Student: The target is a eukaryotic glutaredoxin domain-containing protein: MEAAQKKAQALIDENAVMIFSKSYCPYCRDAKSVFSTRDVKYKAVELNQMDDGDDIQDALQKMTGQRTVPNIFIGGTHIGGSSDLNNVVSSGKDGKSIDVLLKEAGAL

The starting design is an antibody Fv, numbered sequentially along each chain: VH: EVQLVQSGAEVKKPGSSVKVSCKASGYTPKYYSMHWVRQAPGQGLEWIGEIYLYDGDTNYNQKFKDRATLTVDKSTSTAYMELSSLRSEDTAVYYCARYDFDEGKESAMDIWGQGTLVTVSS VL: DIQMTQSPSSVSASVGDRVTITCKASQGVGRDRAWYQQKPGKSPKLLIYAGNNLQSGVPSRFSDSGSGTDFTLTISSLQPEDFATYFCQQNFGDVYTFGGGTKVEIK

Co-folded model of the target and the binder:
Amino acid sequence: MEAAQKKAQALIDENAVMIFSKSYCPYCRDAKSVFSTRDVKYKAVELNQMDDGDDIQDALQKMTGQRTVPNIFIGGTHIGGSSDLNNVVSSGKDGKSIDVLLKEAGAL
Amino acid sequence: EVQLVQSGAEVKKPGSSVKVSCKASGYTPKYYSMHWVRQAPGQGLEWIGEIYLYDGDTNYNQKFKDRATLTVDKSTSTAYMELSSLRSEDTAVYYCARYDFDEGKESAMDIWGQGTLVTVSS
Amino acid sequence: DIQMTQSPSSVSASVGDRVTITCKASQGVGRDRAWYQQKPGKSPKLLIYAGNNLQSGVPSRFSDSGSGTDFTLTISSLQPEDFATYFCQQNFGDVYTFGGGTKVEIK
């Protein structure tokens, strides 16, 4: 738990866009496409392909309240899942467009 | 009500192929995969692979990768499993099962076909 | 692939008995696991998924407990309709795997 939480936090801190994913998940593919179609660099880790993937998933639930994938962070801010990301694309977050959030995170 | 109806039993000779169909009826979610699982007589369950009905992507158990082919016909909501180079140890009941992807929710294979007996004998 | 080791392979029990069936996964699967019941000549039926979530219509005498590597199906008071074979399954990895099954028989 502590090691997994530190690893998750490091991934979140080190990447402007961080997606915790599972390779078979179609909603994870949808989330990745939001960034790839904008030519935005993102980091994704496939929890189902990692020895500690289940521990990381548990840690994310403790840190954010969300266990499900995709689990998306922009600039260290927890965005949520695929539908949450789509809402940010259409309506922004806290008065900021997706482009502003990405620029502030250093992804644009 | 969601139902999966499979094609009828087959008797095959070694070295031949079999193609089992699985027709879905009822509600269709945005994303689901069709899984294929077999059970030899008196044995446990063995996962063969899955196919996404939406885009036709597949994922196979390595044991079956060279012999199994999963396909879909979206217009009829029918998934197919073809197994080639049949041997006597391929004698089993073959099941299809649907895994619905529901955003933000946990899921499982909760809808199963009735099974298709494939007998491989010389 | 994530291997699932299920024990025991069979158990003889009486109506009213508490029955436990254990699965061990070769790596952690978290809550990405399920339990199935199968009666002779029938398709498997989902009992429990994603940890201790009972499928609709499944009686509360069925429960899942444990960790992502060692987890247990418990039937708190066995009923006549519970004589069946039970399978655990993981859906965490790319390849889904099942335990070998546990046949629950009348003593």

How does it sit?

Tutor: All the structures and outcomes here are computed predictions, untested by experiment. Heavy Y31 lies against target P26, Y27 and D30, heavy Y52 and F101 cover target Y24 and P26, and heavy D55 pairs with target R29. Heavy E103 hydrogen-bonds to target S82 and S83. Light D32 pairs with target K22, while light F92 and D94 meet the loop around target N48.

Student: What about light F to L at position 92?

Tutor: This CDR-L3 phenylalanine rests against target K22, L47, N48, G53 and D54. The swap is disfavored by the calculation. Leucine reaches only target N48, and nearby hydrogen bonds disappear, suggesting that the broad ring helps seat the light chain.

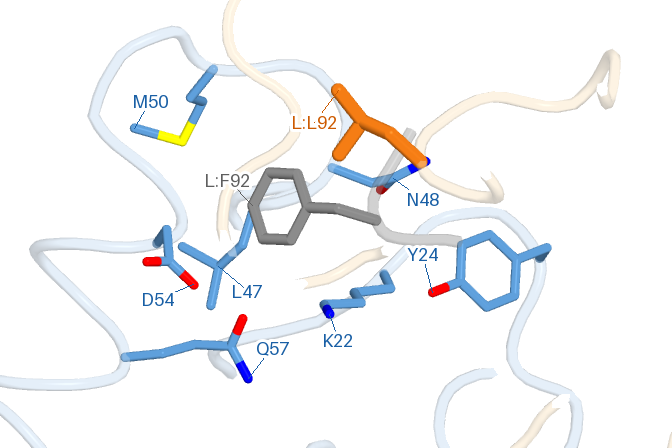
Light F to L at position 92, with the old side chain gray, the new one orange, and target residues including K22, N48 and D54 blue. The close-ups each come from a single predicted structure, whose polar contacts are dashed; the text counts only contacts that most of the models share.

Student: And light D to E at position 32?

Tutor: The CDR-L1 aspartate forms a salt bridge with target K22. Computed binding goes up, making this variant the current lead. Glutamate keeps the bridge, hydrogen-bonds to target Y24 and lies against Y24 and N48. Its extra methylene probably lets the same charge reach more partners. Light R31 also gains a salt bridge to target D54.

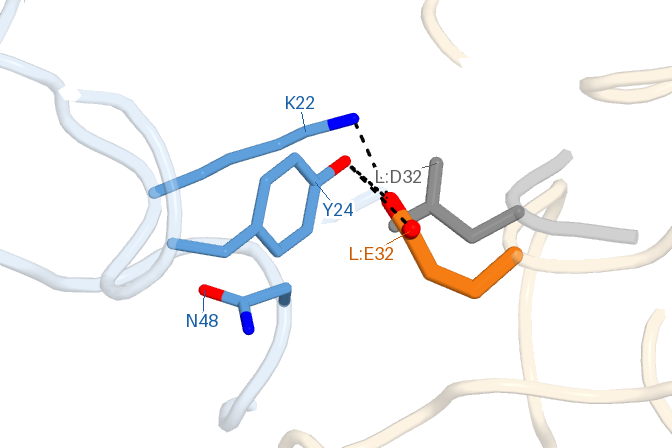
Light D to E at position 32 beside target K22, Y24 and N48, with the old binder laid onto the new pose.

Student: What does light N to H at position 91 do?

Tutor: In the current lead, that asparagine only grazes target Y24. The swap is expected to enhance affinity and is carried forward. Histidine settles against that tyrosine, likely because a flat ring offers more packing surface than a small amide.

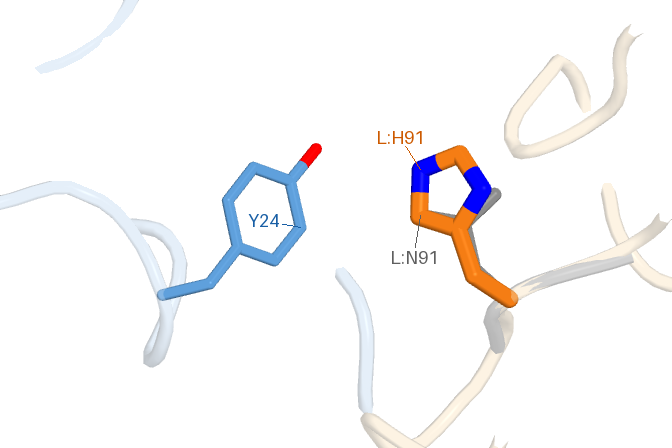
Light N to H at position 91 next to target Y24.

Student: Suppose the heavy chain takes Y to H at position 54, D to E at position 55 and D to E at position 102.

Tutor: Heavy Y54 touches target P26, heavy D55 pairs with target R29, and heavy D102 brushes target Y27. This variant scores above the current lead and replaces it. Heavy H54 and E55 make no lasting contact, and heavy E102 remains marginal. Instead, heavy Y52 covers target P26 and heavy D57 takes over the bridge to R29. This comparison cannot assign the gain to any one swap.

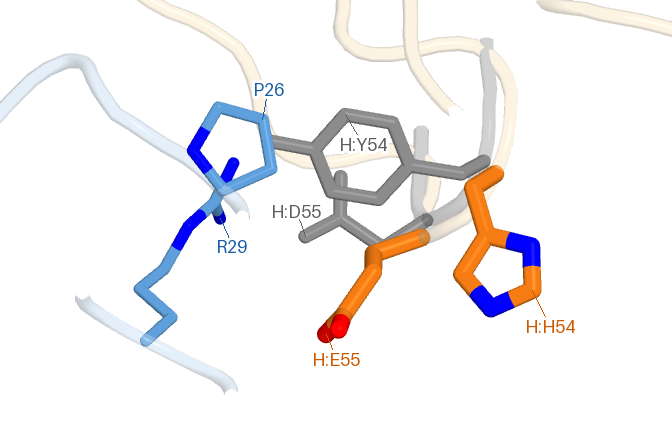
Heavy Y to H at position 54 and D to E at position 55 near target P26 and R29.

Student: How about heavy Y to A at position 31, heavy D to N at position 57 and light F to N at position 92?

Tutor: Heavy Y31 covers target P26 and Y27 and hydrogen-bonds to D30, heavy D57 bridges to target R29, and light F92 now lies along target N48, Q49 and M50. Computed binding goes down sharply. Alanine touches only target Y27, heavy N57 loses the bridge, and light N92 hydrogen-bonds to target N48. Losing two rings and a charge pair probably outweighs those new bonds.

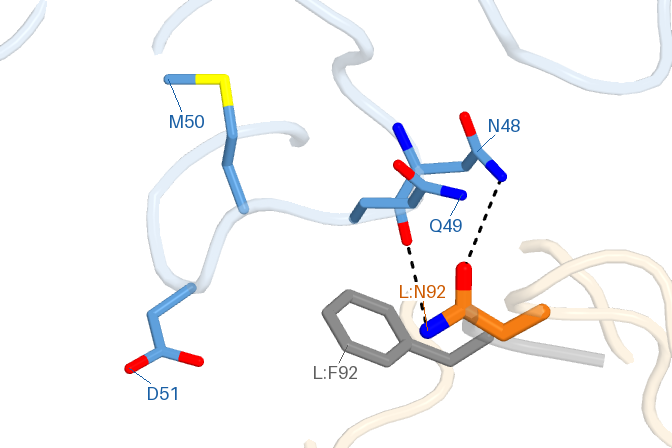
Light F to N at position 92 beside target N48, Q49, M50 and D51.

Student: And heavy E to D at position 102, light E to D at position 32 and light D to N at position 94?

Tutor: Heavy E102 skims target Y27, light E32 engages target K22, Y24 and N48, and light D94 hydrogen-bonds to target S23, N48 and Q49. The calculation strongly disfavors the combination. Heavy D102 still skims Y27, light D32 keeps only its salt bridge, and light N94 trades its bonds for contact with target Y24. The thinner polar network may contribute, though the effects are entangled.

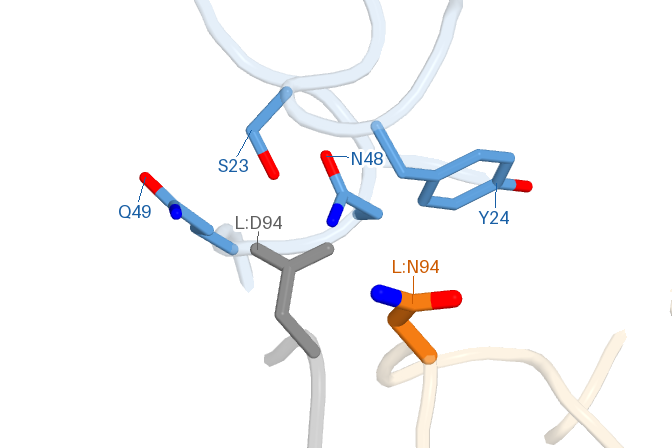
Light D to N at position 94 among target S23, Y24, N48 and Q49.

Student: What happens with heavy E to S at position 102?

Tutor: This CDR-H3 glutamate hardly meets target Y27. The variant scores far below the current lead. Serine makes the same faint contact and the others hold, so the contacts do not explain the drop.

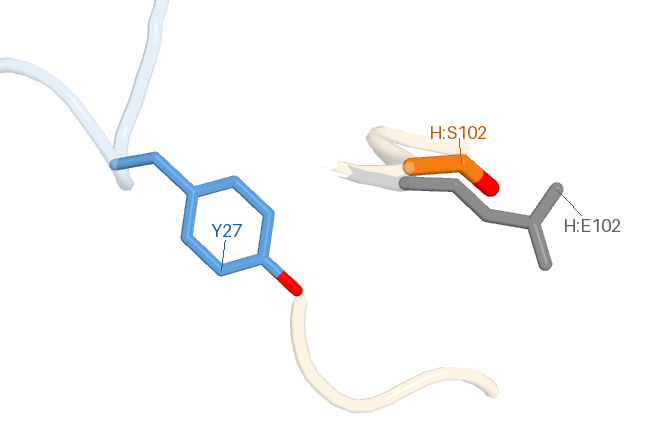
Heavy E to S at position 102 near target Y27.

Student: And light E to I at position 32?

Tutor: Glutamate pairs with target K22, hydrogen-bonds to Y24 and touches N48. The swap is expected to reduce affinity. Isoleucine retains only the N48 contact, while heavy E106 picks up target K22. The site seems to want both charge and reach, and a hydrocarbon can make neither polar interaction.

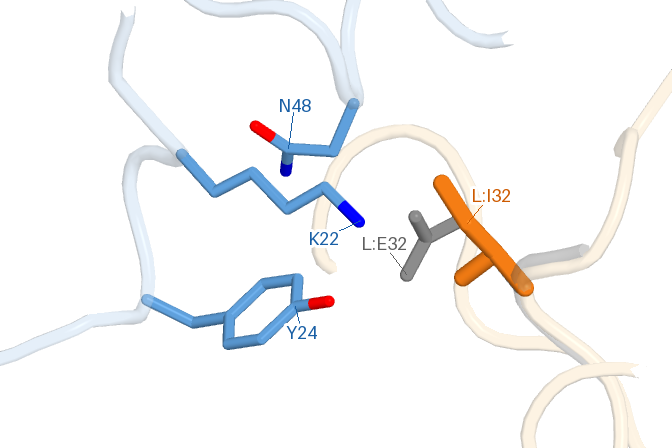
Light E to I at position 32 beside target K22, Y24 and N48.

Student: What if the light chain takes Q to E at position 55, H to N at position 91 and D to N at position 94?

Tutor: Light Q55 has no stable contact, light H91 leans on target Y24, and light D94 bonds to target S23, N48 and Q49. Computed binding goes down. Light E55 stays out of contact, light N91 scarcely reaches target Y24, and light N94 shifts onto that tyrosine, dropping its bonds. The CDR-L3 swaps are plausible causes, but neither is isolated here.

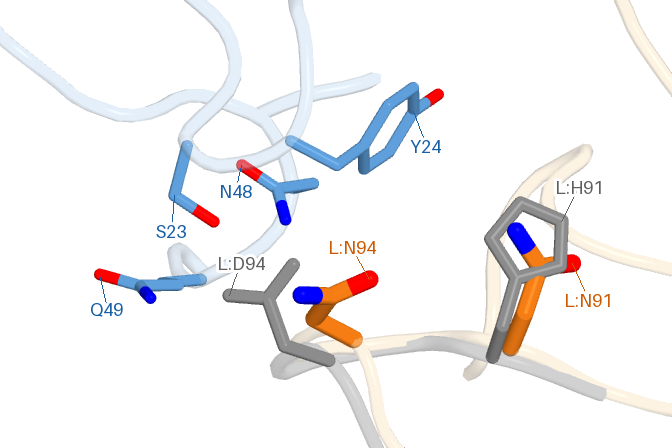
Light H to N at position 91 and D to N at position 94 with target S23, Y24, N48 and Q49.

Student: How does heavy E to T at position 103 fare?

Tutor: The glutamate lies against target Y27 and hydrogen-bonds to the backbone of S82 and S83 and the S83 side chain. This swap is heavily disfavored by the calculation. Threonine holds no steady contact, although heavy E106 gains links to target K22 and Q57. Backbone amides at the start of a helix often suit a carboxylate, and threonine is probably too short, besides being uncharged.

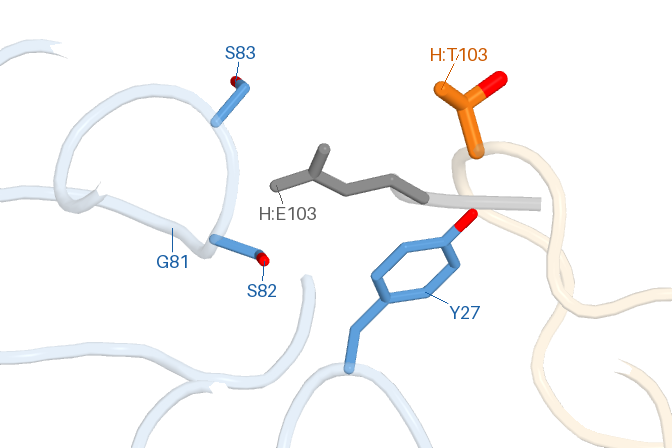
Heavy E to T at position 103 near target Y27, G81, S82 and S83.

Student: And heavy E to D at position 102 alone?

Tutor: Again, the glutamate only brushes target Y27. A large loss of affinity is predicted. Aspartate brushes it too, so the contacts offer no explanation. Charge alone is evidently insufficient, and length may matter to the loop's shape. This reversal suggests that heavy E102 contributed to the gain when it arrived with heavy H54 and E55.

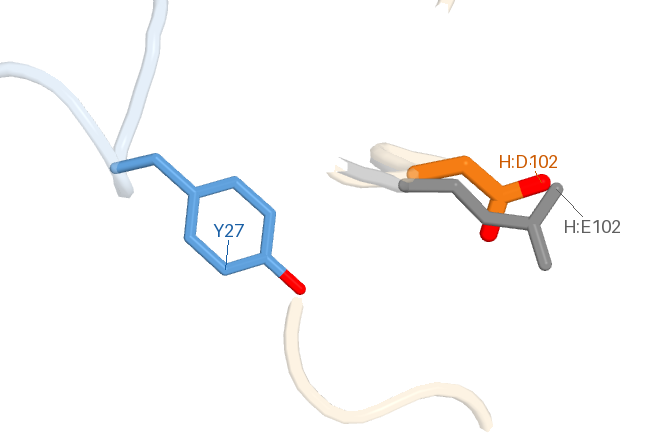
Heavy E to D at position 102 beside target Y27.

Student: What about heavy Y to M at position 31?

Tutor: This CDR-H1 tyrosine spans target P26, Y27 and D30, hydrogen-bonding to D30. The variant scores below the current lead. Methionine still covers P26 and Y27 but loses D30, so it appears to replace much of the ring's bulk without its polar tip.

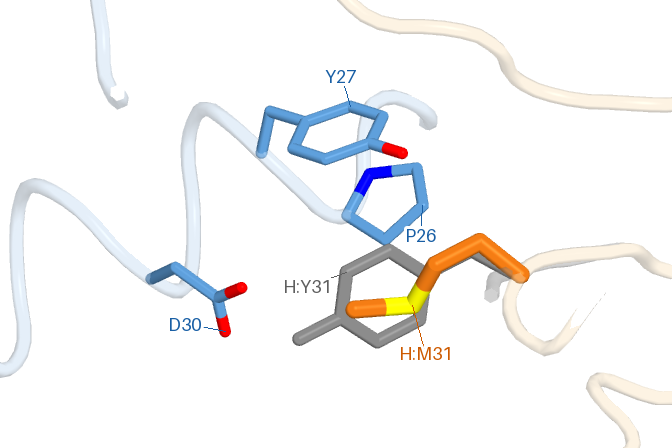
Heavy Y to M at position 31 with target P26, Y27 and D30.

Student: And heavy Y to Q at position 31, heavy F to G at position 101 and light G to L at position 30?

Tutor: Heavy Y31 sits on target P26, Y27 and D30, heavy F101 covers target Y24 and P26, and light G30 grazes target D54. Computed binding falls steeply. The variant cannot be placed reliably, so its contacts are unknown. Removing two rings around target P26 may be responsible.

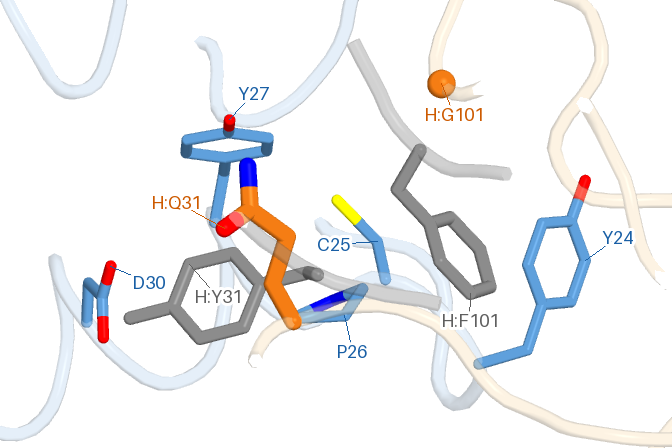
Heavy Y to Q at position 31 and F to G at position 101, laid onto the earlier design's pose near target Y24, P26, Y27 and D30.

Student: Suppose the heavy chain has Y to M at position 31, E to L at position 102 and E to S at position 103.

Tutor: All three original residues meet target Y27, heavy E102 only faintly. Heavy Y31 also holds target P26 and D30, and heavy E103 holds target S82 and S83. The set is expected to reduce affinity greatly. Methionine keeps only P26, while leucine and serine just skim Y27. New packing by heavy Y99 and F101 apparently cannot compensate, and each swap may share the cost.

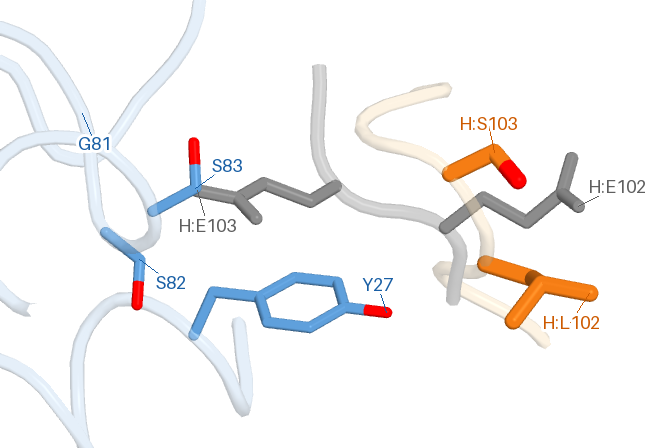
Heavy E to L at position 102 and E to S at position 103 near target Y27, S82 and S83.

Student: What does heavy Y to A at position 31 do by itself?

Tutor: The tyrosine packs along target P26 and Y27 and bonds to D30. This variant scores well below the current lead. Alanine touches only P26. The penalty is larger than with methionine, which suggests that bulk matters beyond the hydrogen bond.

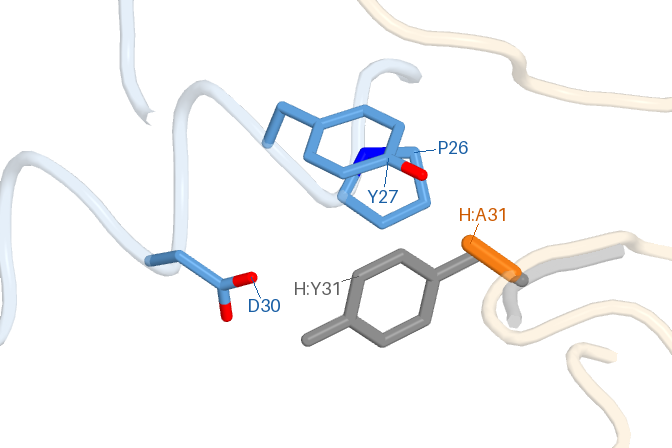
Heavy Y to A at position 31 beside target P26, Y27 and D30.

Student: How about heavy Y to H at position 31, light R to Y at position 31 and light G to N at position 93?

Tutor: Heavy Y31 covers target P26, Y27 and D30. Light R31 forms salt bridges with target D54 and D58, though close to the positive R67, and light G93 shares a backbone hydrogen bond with target N48. The calculation disfavors this variant by a wide margin. Histidine keeps Y27 and the D30 bond but loses P26, light Y31 touches D54 and R67 without the bridges, and light N93 preserves the backbone bond. Lost packing and charge pairing may outweigh any relief from repulsion.

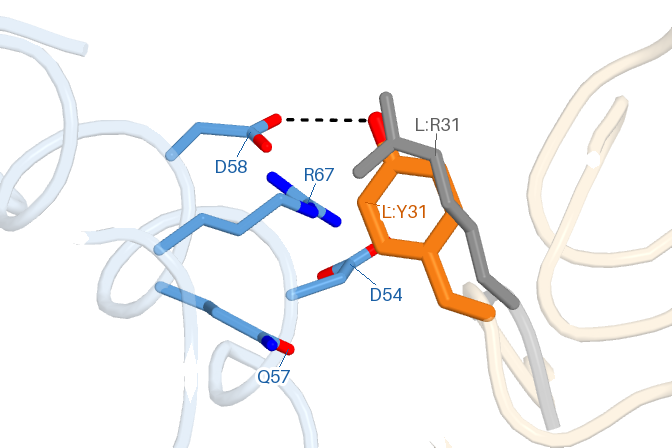
Light R to Y at position 31 among target D54, Q57, D58 and R67.

Student: And heavy Y to N at position 31?

Tutor: The ring reaches across target P26 and Y27 to D30. Computed binding goes down markedly. Asparagine contacts only P26, which heavy Y52 no longer covers. Like alanine, it seems too short to span this patch.

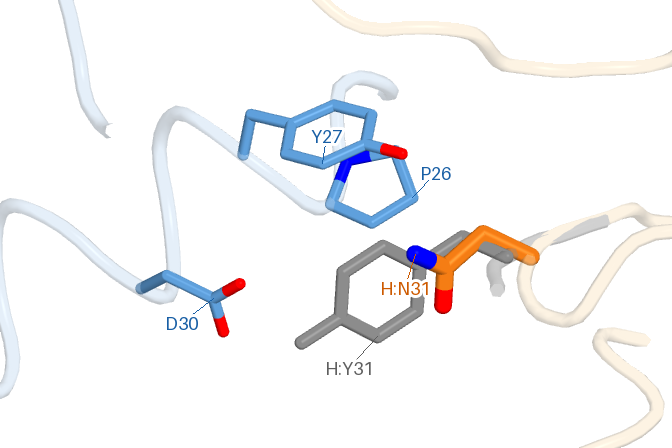
Heavy Y to N at position 31 near target P26, Y27 and D30.

Student: Which design comes out best overall?

Tutor: The one carrying light E32 and H91 with heavy H54, E55 and E102. It scores far above the start, and its interface is confidently predicted: VH: EVQLVQSGAEVKKPGSSVKVSCKASGYTPKYYSMHWVRQAPGQGLEWIGEIYLHEGDTNYNQKFKDRATLTVDKSTSTAYMELSSLRSEDTAVYYCARYDFEEGKESAMDIWGQGTLVTVSS VL: DIQMTQSPSSVSASVGDRVTITCKASQGVGRERAWYQQKPGKSPKLLIYAGNNLQSGVPSRFSDSGSGTDFTLTISSLQPEDFATYFCQQHFGDVYTFGGGTKVEIK

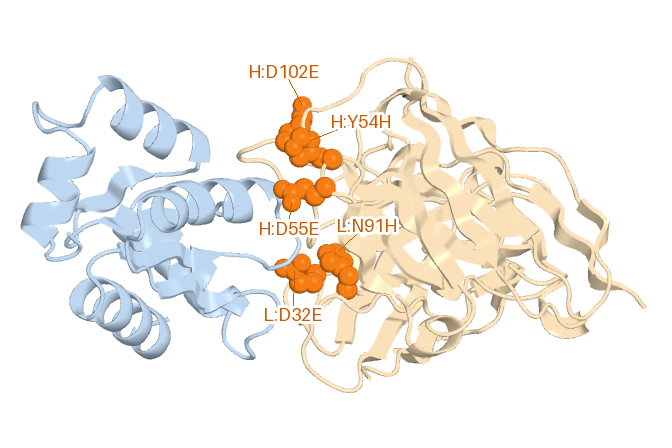
The whole final complex, with the target pale blue, the binder pale orange, and side chains that differ from the start as orange spheres.

Student: So what does this target want from a binder?

Tutor: The predictions favor rings around target Y24, P26 and Y27, especially tyrosine at heavy 31 and histidine at light 91, alongside heavy Y52 and F101. They also favor phenylalanine at light 92, against the target's N48 loop. Long acidic side chains suit light 32, reaching target K22 and Y24, and heavy 103, reaching target S82 and S83. Glutamate is strongly preferred at heavy 102 too, for reasons the contacts leave open.

Heavy D57, light R31 and light D94 supply further salt bridges and hydrogen bonds, though their value is inferred only from combined swaps. The calculations argue against shrinking the interface rings, shortening or neutralizing those three glutamates, and assuming that a residue with little contact is free to change.